The target is an ArsR family transcriptional regulator: MMTLADRLREDRRLCIVRLTAEDADYRLNTSVLASALADLGHGVARDVVEADVAWLAEQGLVTAESLGGGKVTVVALTGRGLDVAQGRAVVPGVKRPRPGV

The starting nanobody, numbered sequentially along its chain: QVKLEESGGGSVQAGGSLRLSCAASGHTSGPFYMGWFRQVPGKEREGVARIFPVFGSTWYADSVRDRFTISQDNAKNTVYLQMNSLKLEDTAIYYCTLIPFSSGFRPSPDTVWGQGTQVTVSS

Modelled complex:
Amino acid sequence: MMTLADRLREDRRLCIVRLTAEDADYRLNTSVLASALADLGHGVARDVVEADVAWLAEQGLVTAESLGGGKVTVVALTGRGLDVAQGRAVVPGVKRPRPGV
Amino acid sequence: QVKLEESGGGSVQAGGSLRLSCAASGHTSGPFYMGWFRQVPGKEREGVARIFPVFGSTWYADSVRDRFTISQDNAKNTVYLQMNSLKLEDTAIYYCTLIPFSSGFRPSPDTVWGQGTQVTVSS
Repeated sequence: MMTLADRLREDRRLCIVRLTAEDADYRLNTSVLASALADLGHGVARDVVEADVAWLAEQGLVTAESLGGGKVTVVALTGRGLDVAQGRAVVPGVKRPRPGV
Repeated sequence: QVKLEESGGGSVQAGGSLRLSCAASGHTSGPFYMGWFRQVPGKEREGVARIFPVFGSTWYADSVRDRFTISQDNAKNTVYLQMNSLKLEDTAIYYCTLIPFSSGFRPSPDTVWGQGTQVTVSS
């Protein structure tokens, strides 16, 4: 039913919200996200990261603001996004994390 | 692989302080948490505190919040747990851990465990 590509995308989306949740202000830019995602096994192009952020924003899990003349996006976690990052909420299209902190 | 060298611990009277240290050596793949679990005999291990070194972000169990502080020294690849206002219920074996970020801060087959450090709080 779900392809490998679908599973990888869902895992990458979870990683985005979980990484953003580690920032003191719950905000990261897509340049930082891309670097951290590569270290997690998600070495994808910046436009793929931007597409995942856009999708997460459509789900109300993050907000997104373009800066630097459109070269980078600032991602901020919403309350719903934090719930997903911490396993308190489930959203189709984001991998379900195991319970933990 | 990764090795964790723990130090600190020992016995102290209630209300006292102790500082645990954990130095990581070796190579890790990707981002990770470092922190402590503790175990009282006959009970399961419980998370105490952790830090995400990439951002310096921290988490504390409710039972230790405002009394314990986790910090890092990036120059020495070392994390510290400052334990203030110690209580009798803080008596346990404290295990330093290194856990891949992908797992969340919870035990997994990829968790690296230190040898454990006894902390004993007496009245």

Nothing here is measured experimentally; all structures and effects on binding are computational predictions.

The first design makes F52M in the nanobody's CDR2, where the phenylalanine packs against helical target residues L19 and E22. It performs about as well as the start in silico and is not kept. Methionine retains the E22 contact and loses L19, so the aromatic ring appears dispensable when another sizeable nonpolar side chain replaces it.

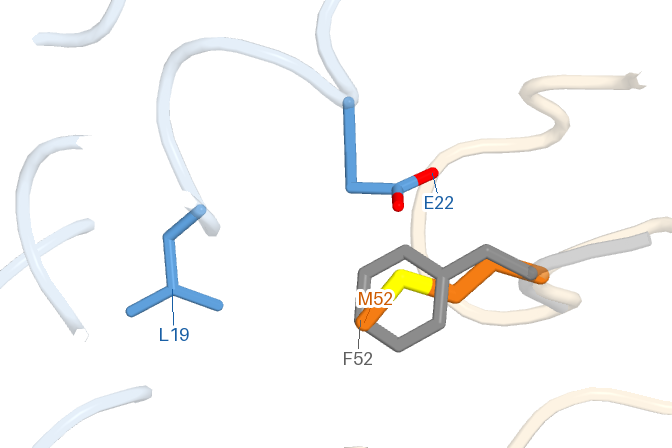
F52M beside target L19 and E22, with the old side chain gray, the new one orange and target residues blue. Dashes in these pictures mark polar contacts in a single prediction; the description keeps to bonds found in a majority of the models.

G104T alters a CDR3 glycine that only grazes target R18. The substitution is predicted to diminish binding sharply, and no reliable pose emerges. The loop may need glycine's backbone freedom, or there may be no room for a side chain.

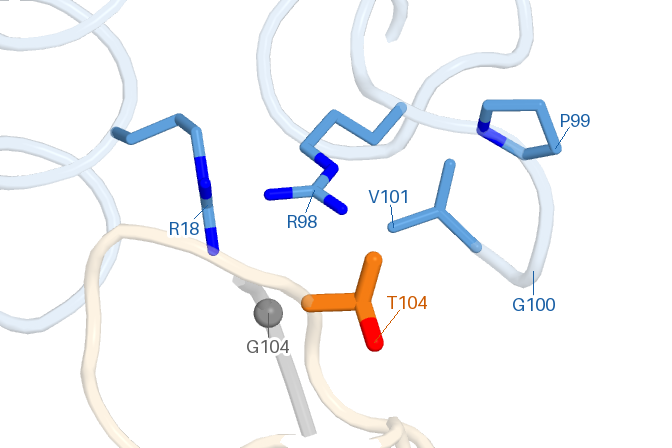
G104T with target R18 and R98 through V101.

In CDR2, S57Q replaces a serine that packs on target E22 and hydrogen bonds to both its side chain and its backbone. This design badly underperforms the start in silico. Its placement on the target is uncertain, so we can only suppose that the longer side chain fits poorly in these surroundings.

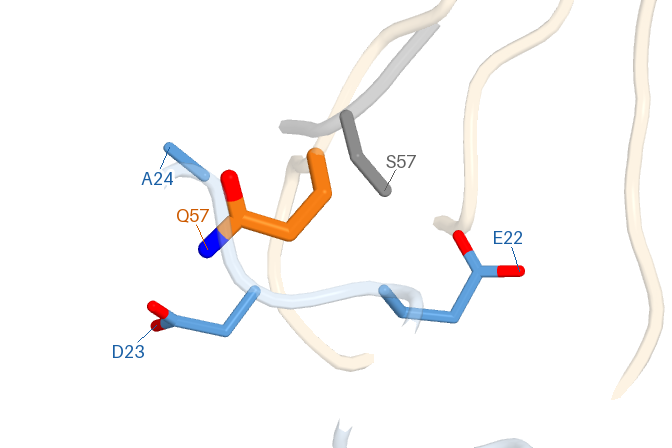
S57Q near target E22, D23 and A24.

Next comes Y33D in CDR1, where the tyrosine hydrogen bonds to target R18 and E22 and lies against the latter. Predicted binding is greatly diminished, with no dependable model of the complex. Aspartate probably cannot reach as far as tyrosine, and it would bring negative charge toward a glutamate.

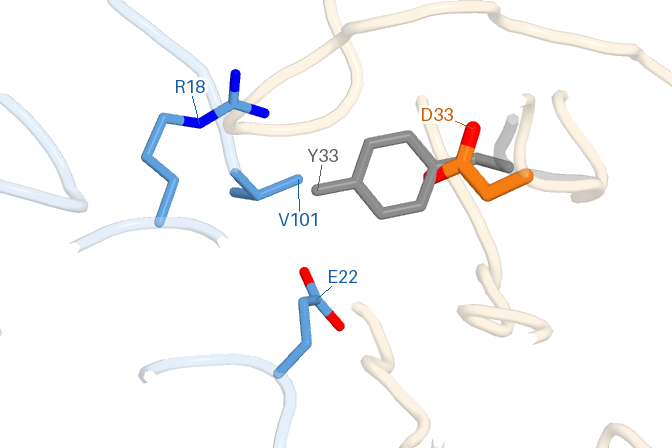
Y33D laid onto the earlier design's pose, with target R18, E22 and V101.

F105D changes a CDR3 phenylalanine that rests on V101, the target's C-terminal residue. Predicted binding is essentially unchanged, and the start remains the current lead. The aspartate just brushes target R18, while target E22 loses its salt bridge to binder R50 and its packing with binder F101. The contacts do not explain why these losses cost so little.

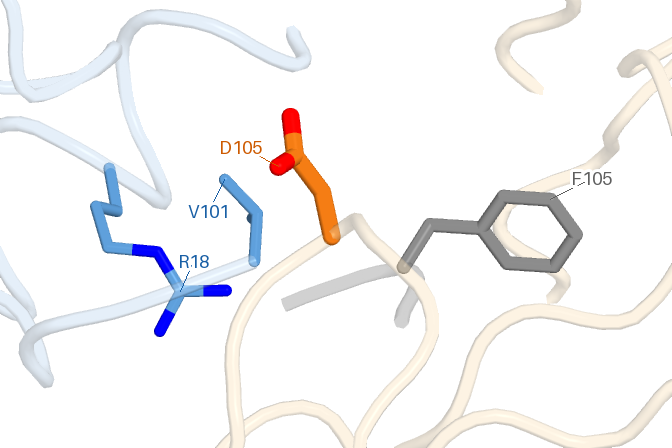
F105D with target R18 and V101.

S57G+S102G removes two serine side chains, the one bonded to target E22 and one in CDR3 that lightly touches target R18 and L40. The pair underperforms in silico and gives no trustworthy pose. Losing the hydroxyl at 57 or loosening the loops could be responsible, but the two effects cannot be separated.

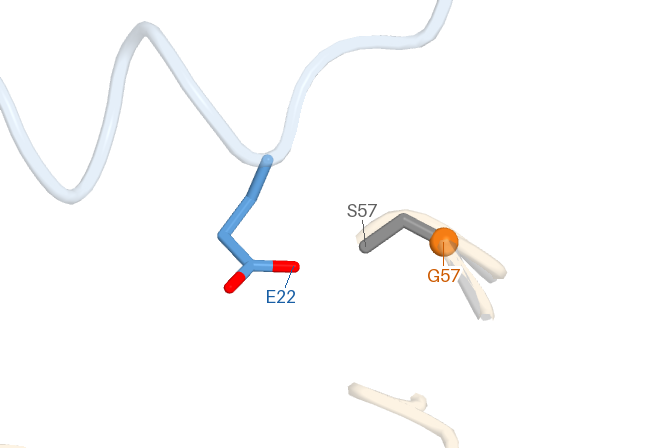
S57G laid onto the earlier design's pose, beside target E22.

F52H+G104W combines changes to the ring that packs on target L19 and E22 and to the glycine near target R18. It is predicted to diminish binding severely, and the model cannot place it with confidence. Histidine is more polar than phenylalanine and tryptophan adds great bulk; either could be the cause.

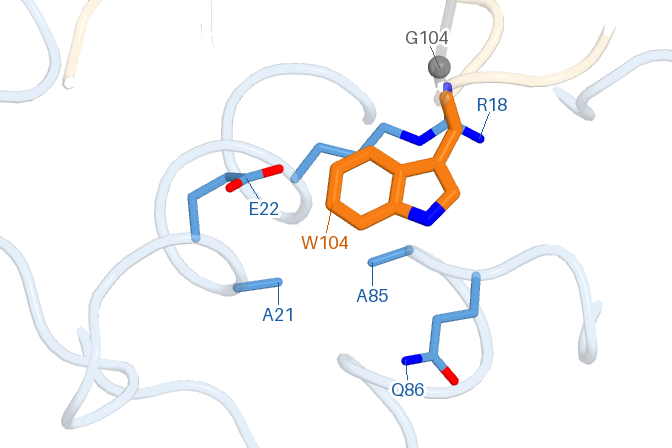
G104W with target R18, A21, E22, A85 and Q86.

F101Y adds a hydroxyl to a CDR3 phenylalanine that packs against target R18, L19, E22 and L40 and hydrogen bonds to R18 through its own backbone. The design underperforms by a wide margin in silico, without a credible pose. The ring likely occupies a snug, largely nonpolar site where a hydroxyl would clash or be buried without a partner.

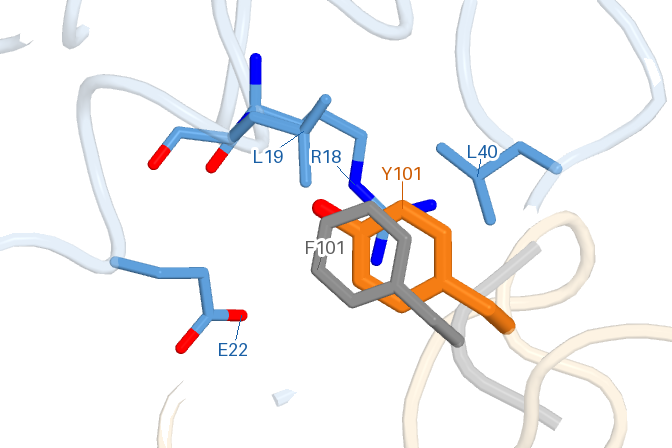
F101Y among target R18, L19, E22 and L40.

With F52N, a small amide replaces the ring lying on target L19 and E22. The prediction is for greatly diminished binding, and no clear docking arrangement is found. Since methionine is tolerated here, the position probably needs nonpolar bulk, which asparagine lacks.

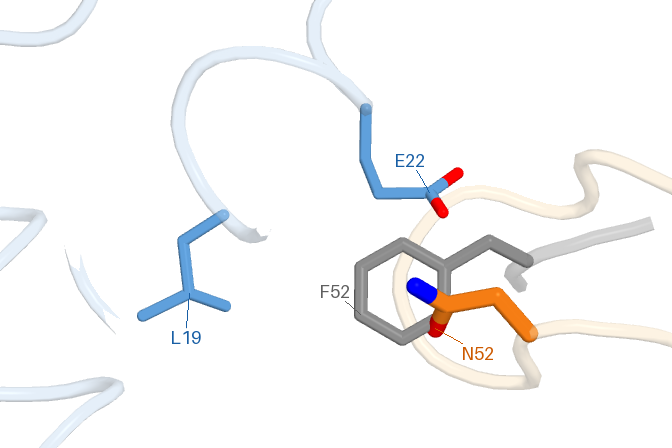
F52N next to target L19 and E22.

S57N puts the same amide in place of the serine that hydrogen bonds to target E22. In silico it strongly underperforms the start, and its pose is unresolved. Asparagine can form hydrogen bonds too, but perhaps not with the geometry this spot requires.

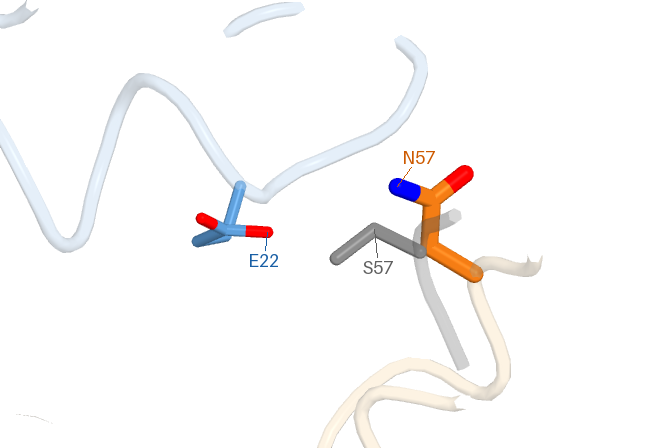
S57N beside target E22.

P31I+F52M pairs the earlier methionine, replacing the ring on target L19 and E22, with a change to a CDR1 proline that touches target D39 and L40. This design outperforms the start in silico and becomes the current lead. I31 keeps both of proline's contacts and extends along the helix to target A36. M52 again packs only on E22, and binder S57 loses its bond to the E22 backbone. Because F52M alone is neutral, the added nonpolar packing of I31 is the likelier source of the gain, although P31I is not tested by itself.

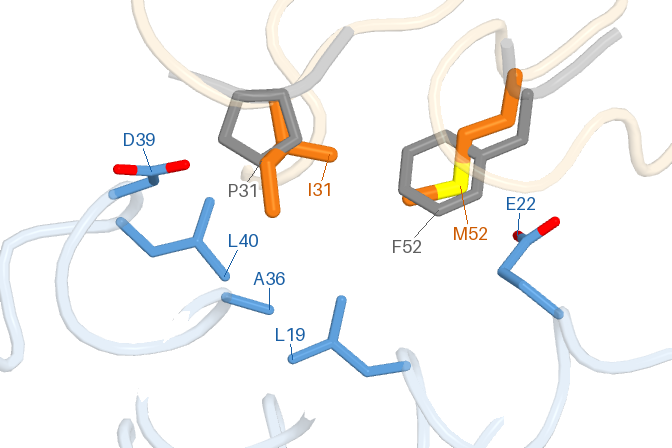
P31I+F52M with target L19, E22, A36, D39 and L40.

On this background, Y33K replaces the tyrosine that hydrogen bonds to target R18 and E22. It is predicted to diminish binding markedly, leaving no convincing pose. Lysine might pair with E22, but it would also approach the positive R18. With both charges faring poorly, the site seems to favor a rigid, neutral ring whose hydroxyl can donate and accept hydrogen bonds.

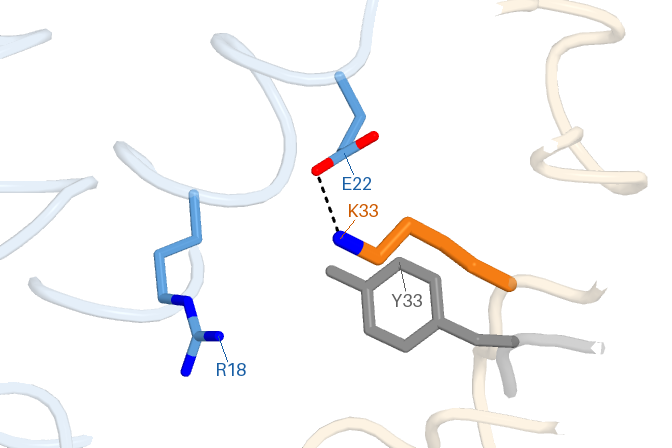
Y33K near target R18 and E22.

S57T adds a methyl group to the serine, which in the current lead still packs on target E22 and bonds to its side chain. The design underperforms heavily in silico. Threonine preserves both interactions, so the contacts do not account for the drop; its branching may be awkward for the local backbone.

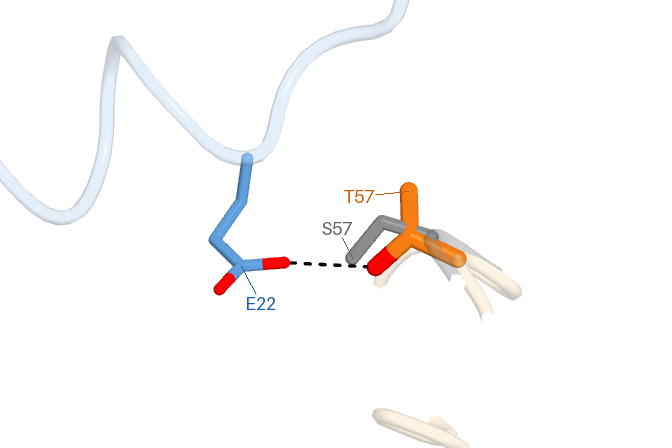
S57T against target E22.

S102F installs a large ring in CDR3, at a serine that now makes only glancing contact with target R18. Predicted binding is steeply diminished, and the complex is not modelled reliably. A light contact need not mean spare room, and the ring may crowd the target or displace the neighboring binder F101.

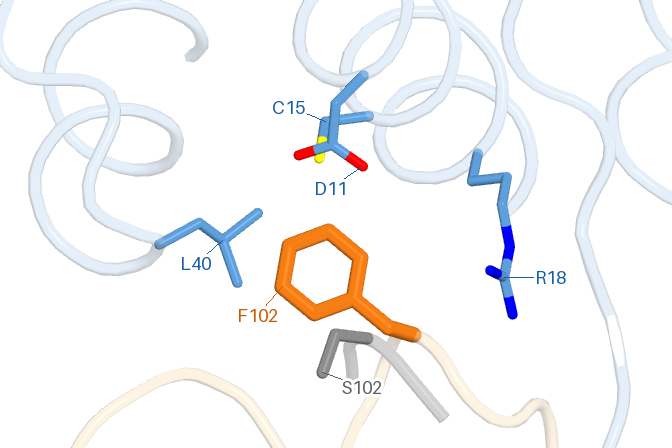
S102F with target D11, C15, R18 and L40.

M52K exchanges the methionine packed on target E22 for a similarly long, positively charged side chain. In silico this design greatly underperforms the current lead and has no well-defined pose. A salt bridge might look available, but as with asparagine, the result suggests that position 52 needs nonpolar character.

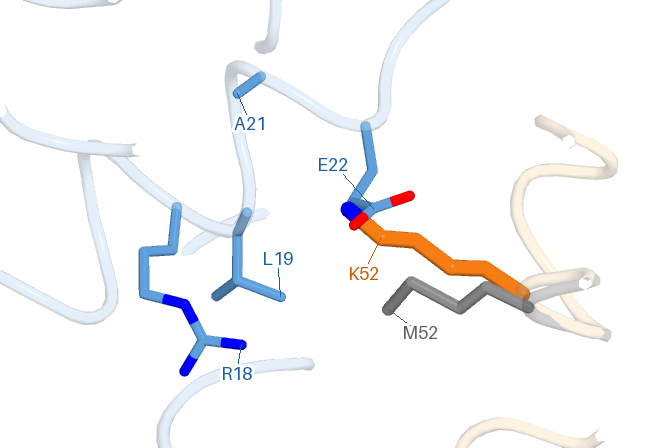
M52K laid onto the earlier design's pose, with target R18, L19, A21 and E22.

S57Q returns, now alongside I31 and M52, replacing the serine that packs on and bonds to target E22. Here it is predicted to boost binding, and the design becomes the current lead. Q57 hydrogen bonds to the backbone of target A21 and D23, makes a backbone-to-backbone bond with E22 and still packs against it. Binder F55 gives up target L19 for V32 and A36, and binder F105 regains target V101.

Glutamine seems long enough to reach backbone groups where the target helix turns into a loop. Since the same substitution does so poorly on the starting sequence, its benefit depends on the background. Perhaps the flexible M52 leaves room that F52 does not, though a role for I31 cannot be excluded.

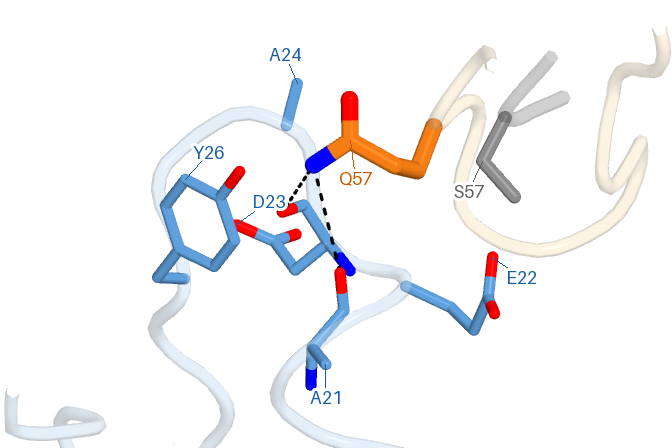
S57Q with target A21, E22, D23, A24 and Y26.

V54L lengthens a CDR2 valine that has no persistent contact with the target. The design outperforms the current lead in silico and takes its place. Leucine makes no stable contact either, while binder F55 loses target A36 and binder R106 loses a hydrogen bond to the backbone of target P99. The contacts leave the gain unexplained, though an indirect effect on the shape of CDR2 is possible.

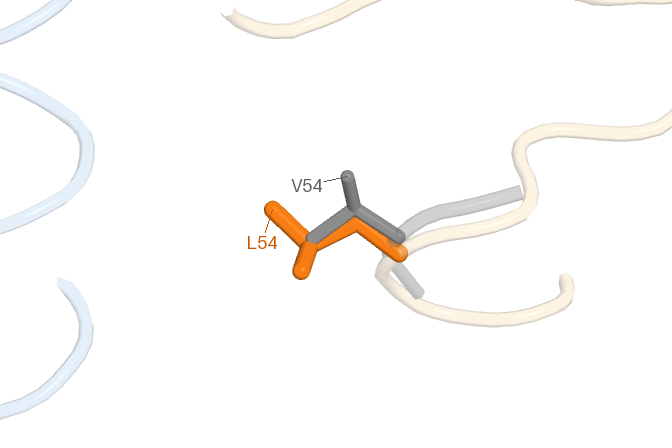
V54L, with no target residue close enough to be drawn.

The best design overall is therefore P31I+F52M+V54L+S57Q, which far outperforms the start in silico and has a confidently modelled interface: QVKLEESGGGSVQAGGSLRLSCAASGHTSGIFYMGWFRQVPGKEREGVARIMPLFGQTWYADSVRDRFTISQDNAKNTVYLQMNSLKLEDTAIYYCTLIPFSSGFRPSPDTVWGQGTQVTVSS

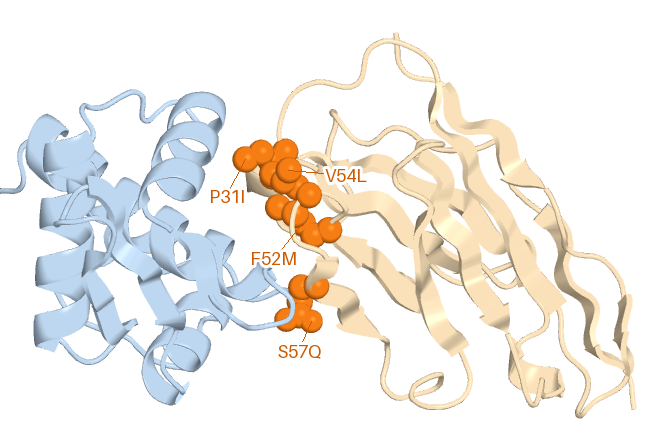
The whole final complex, target pale blue and binder pale orange, with side chains that differ from the start as orange spheres.

The predictions favor a binder built around target E22 and its helix. In the final model, binder Y33 hydrogen bonds to this glutamate and R50 forms a salt bridge with it, while M52, F55 and F101 pack around it. Tyrosine is preferred at 33, a sizeable nonpolar side chain at 52, and phenylalanine at 101, where it also covers target R18, L19 and L40. Binder F55, never substituted, spreads over target L19, D23, L28 and V32.

At the edges, the models favor isoleucine at binder position 31, against target A36, D39 and L40. With I31 and M52 in place they favor glutamine at 57, which bonds to the target backbone from A21 to D23 and, in the final model, to Y26. Leucine at 54 appears to help indirectly, and the ring at 105 seems expendable.

The predictions argue against charge at binder positions 33 and 52, a small polar residue at 52, a hydroxyl on F101, asparagine or threonine at 57, and added bulk at 102 or 104. They also show that a substitution disfavored on one background can be worth retesting once other interface residues have changed.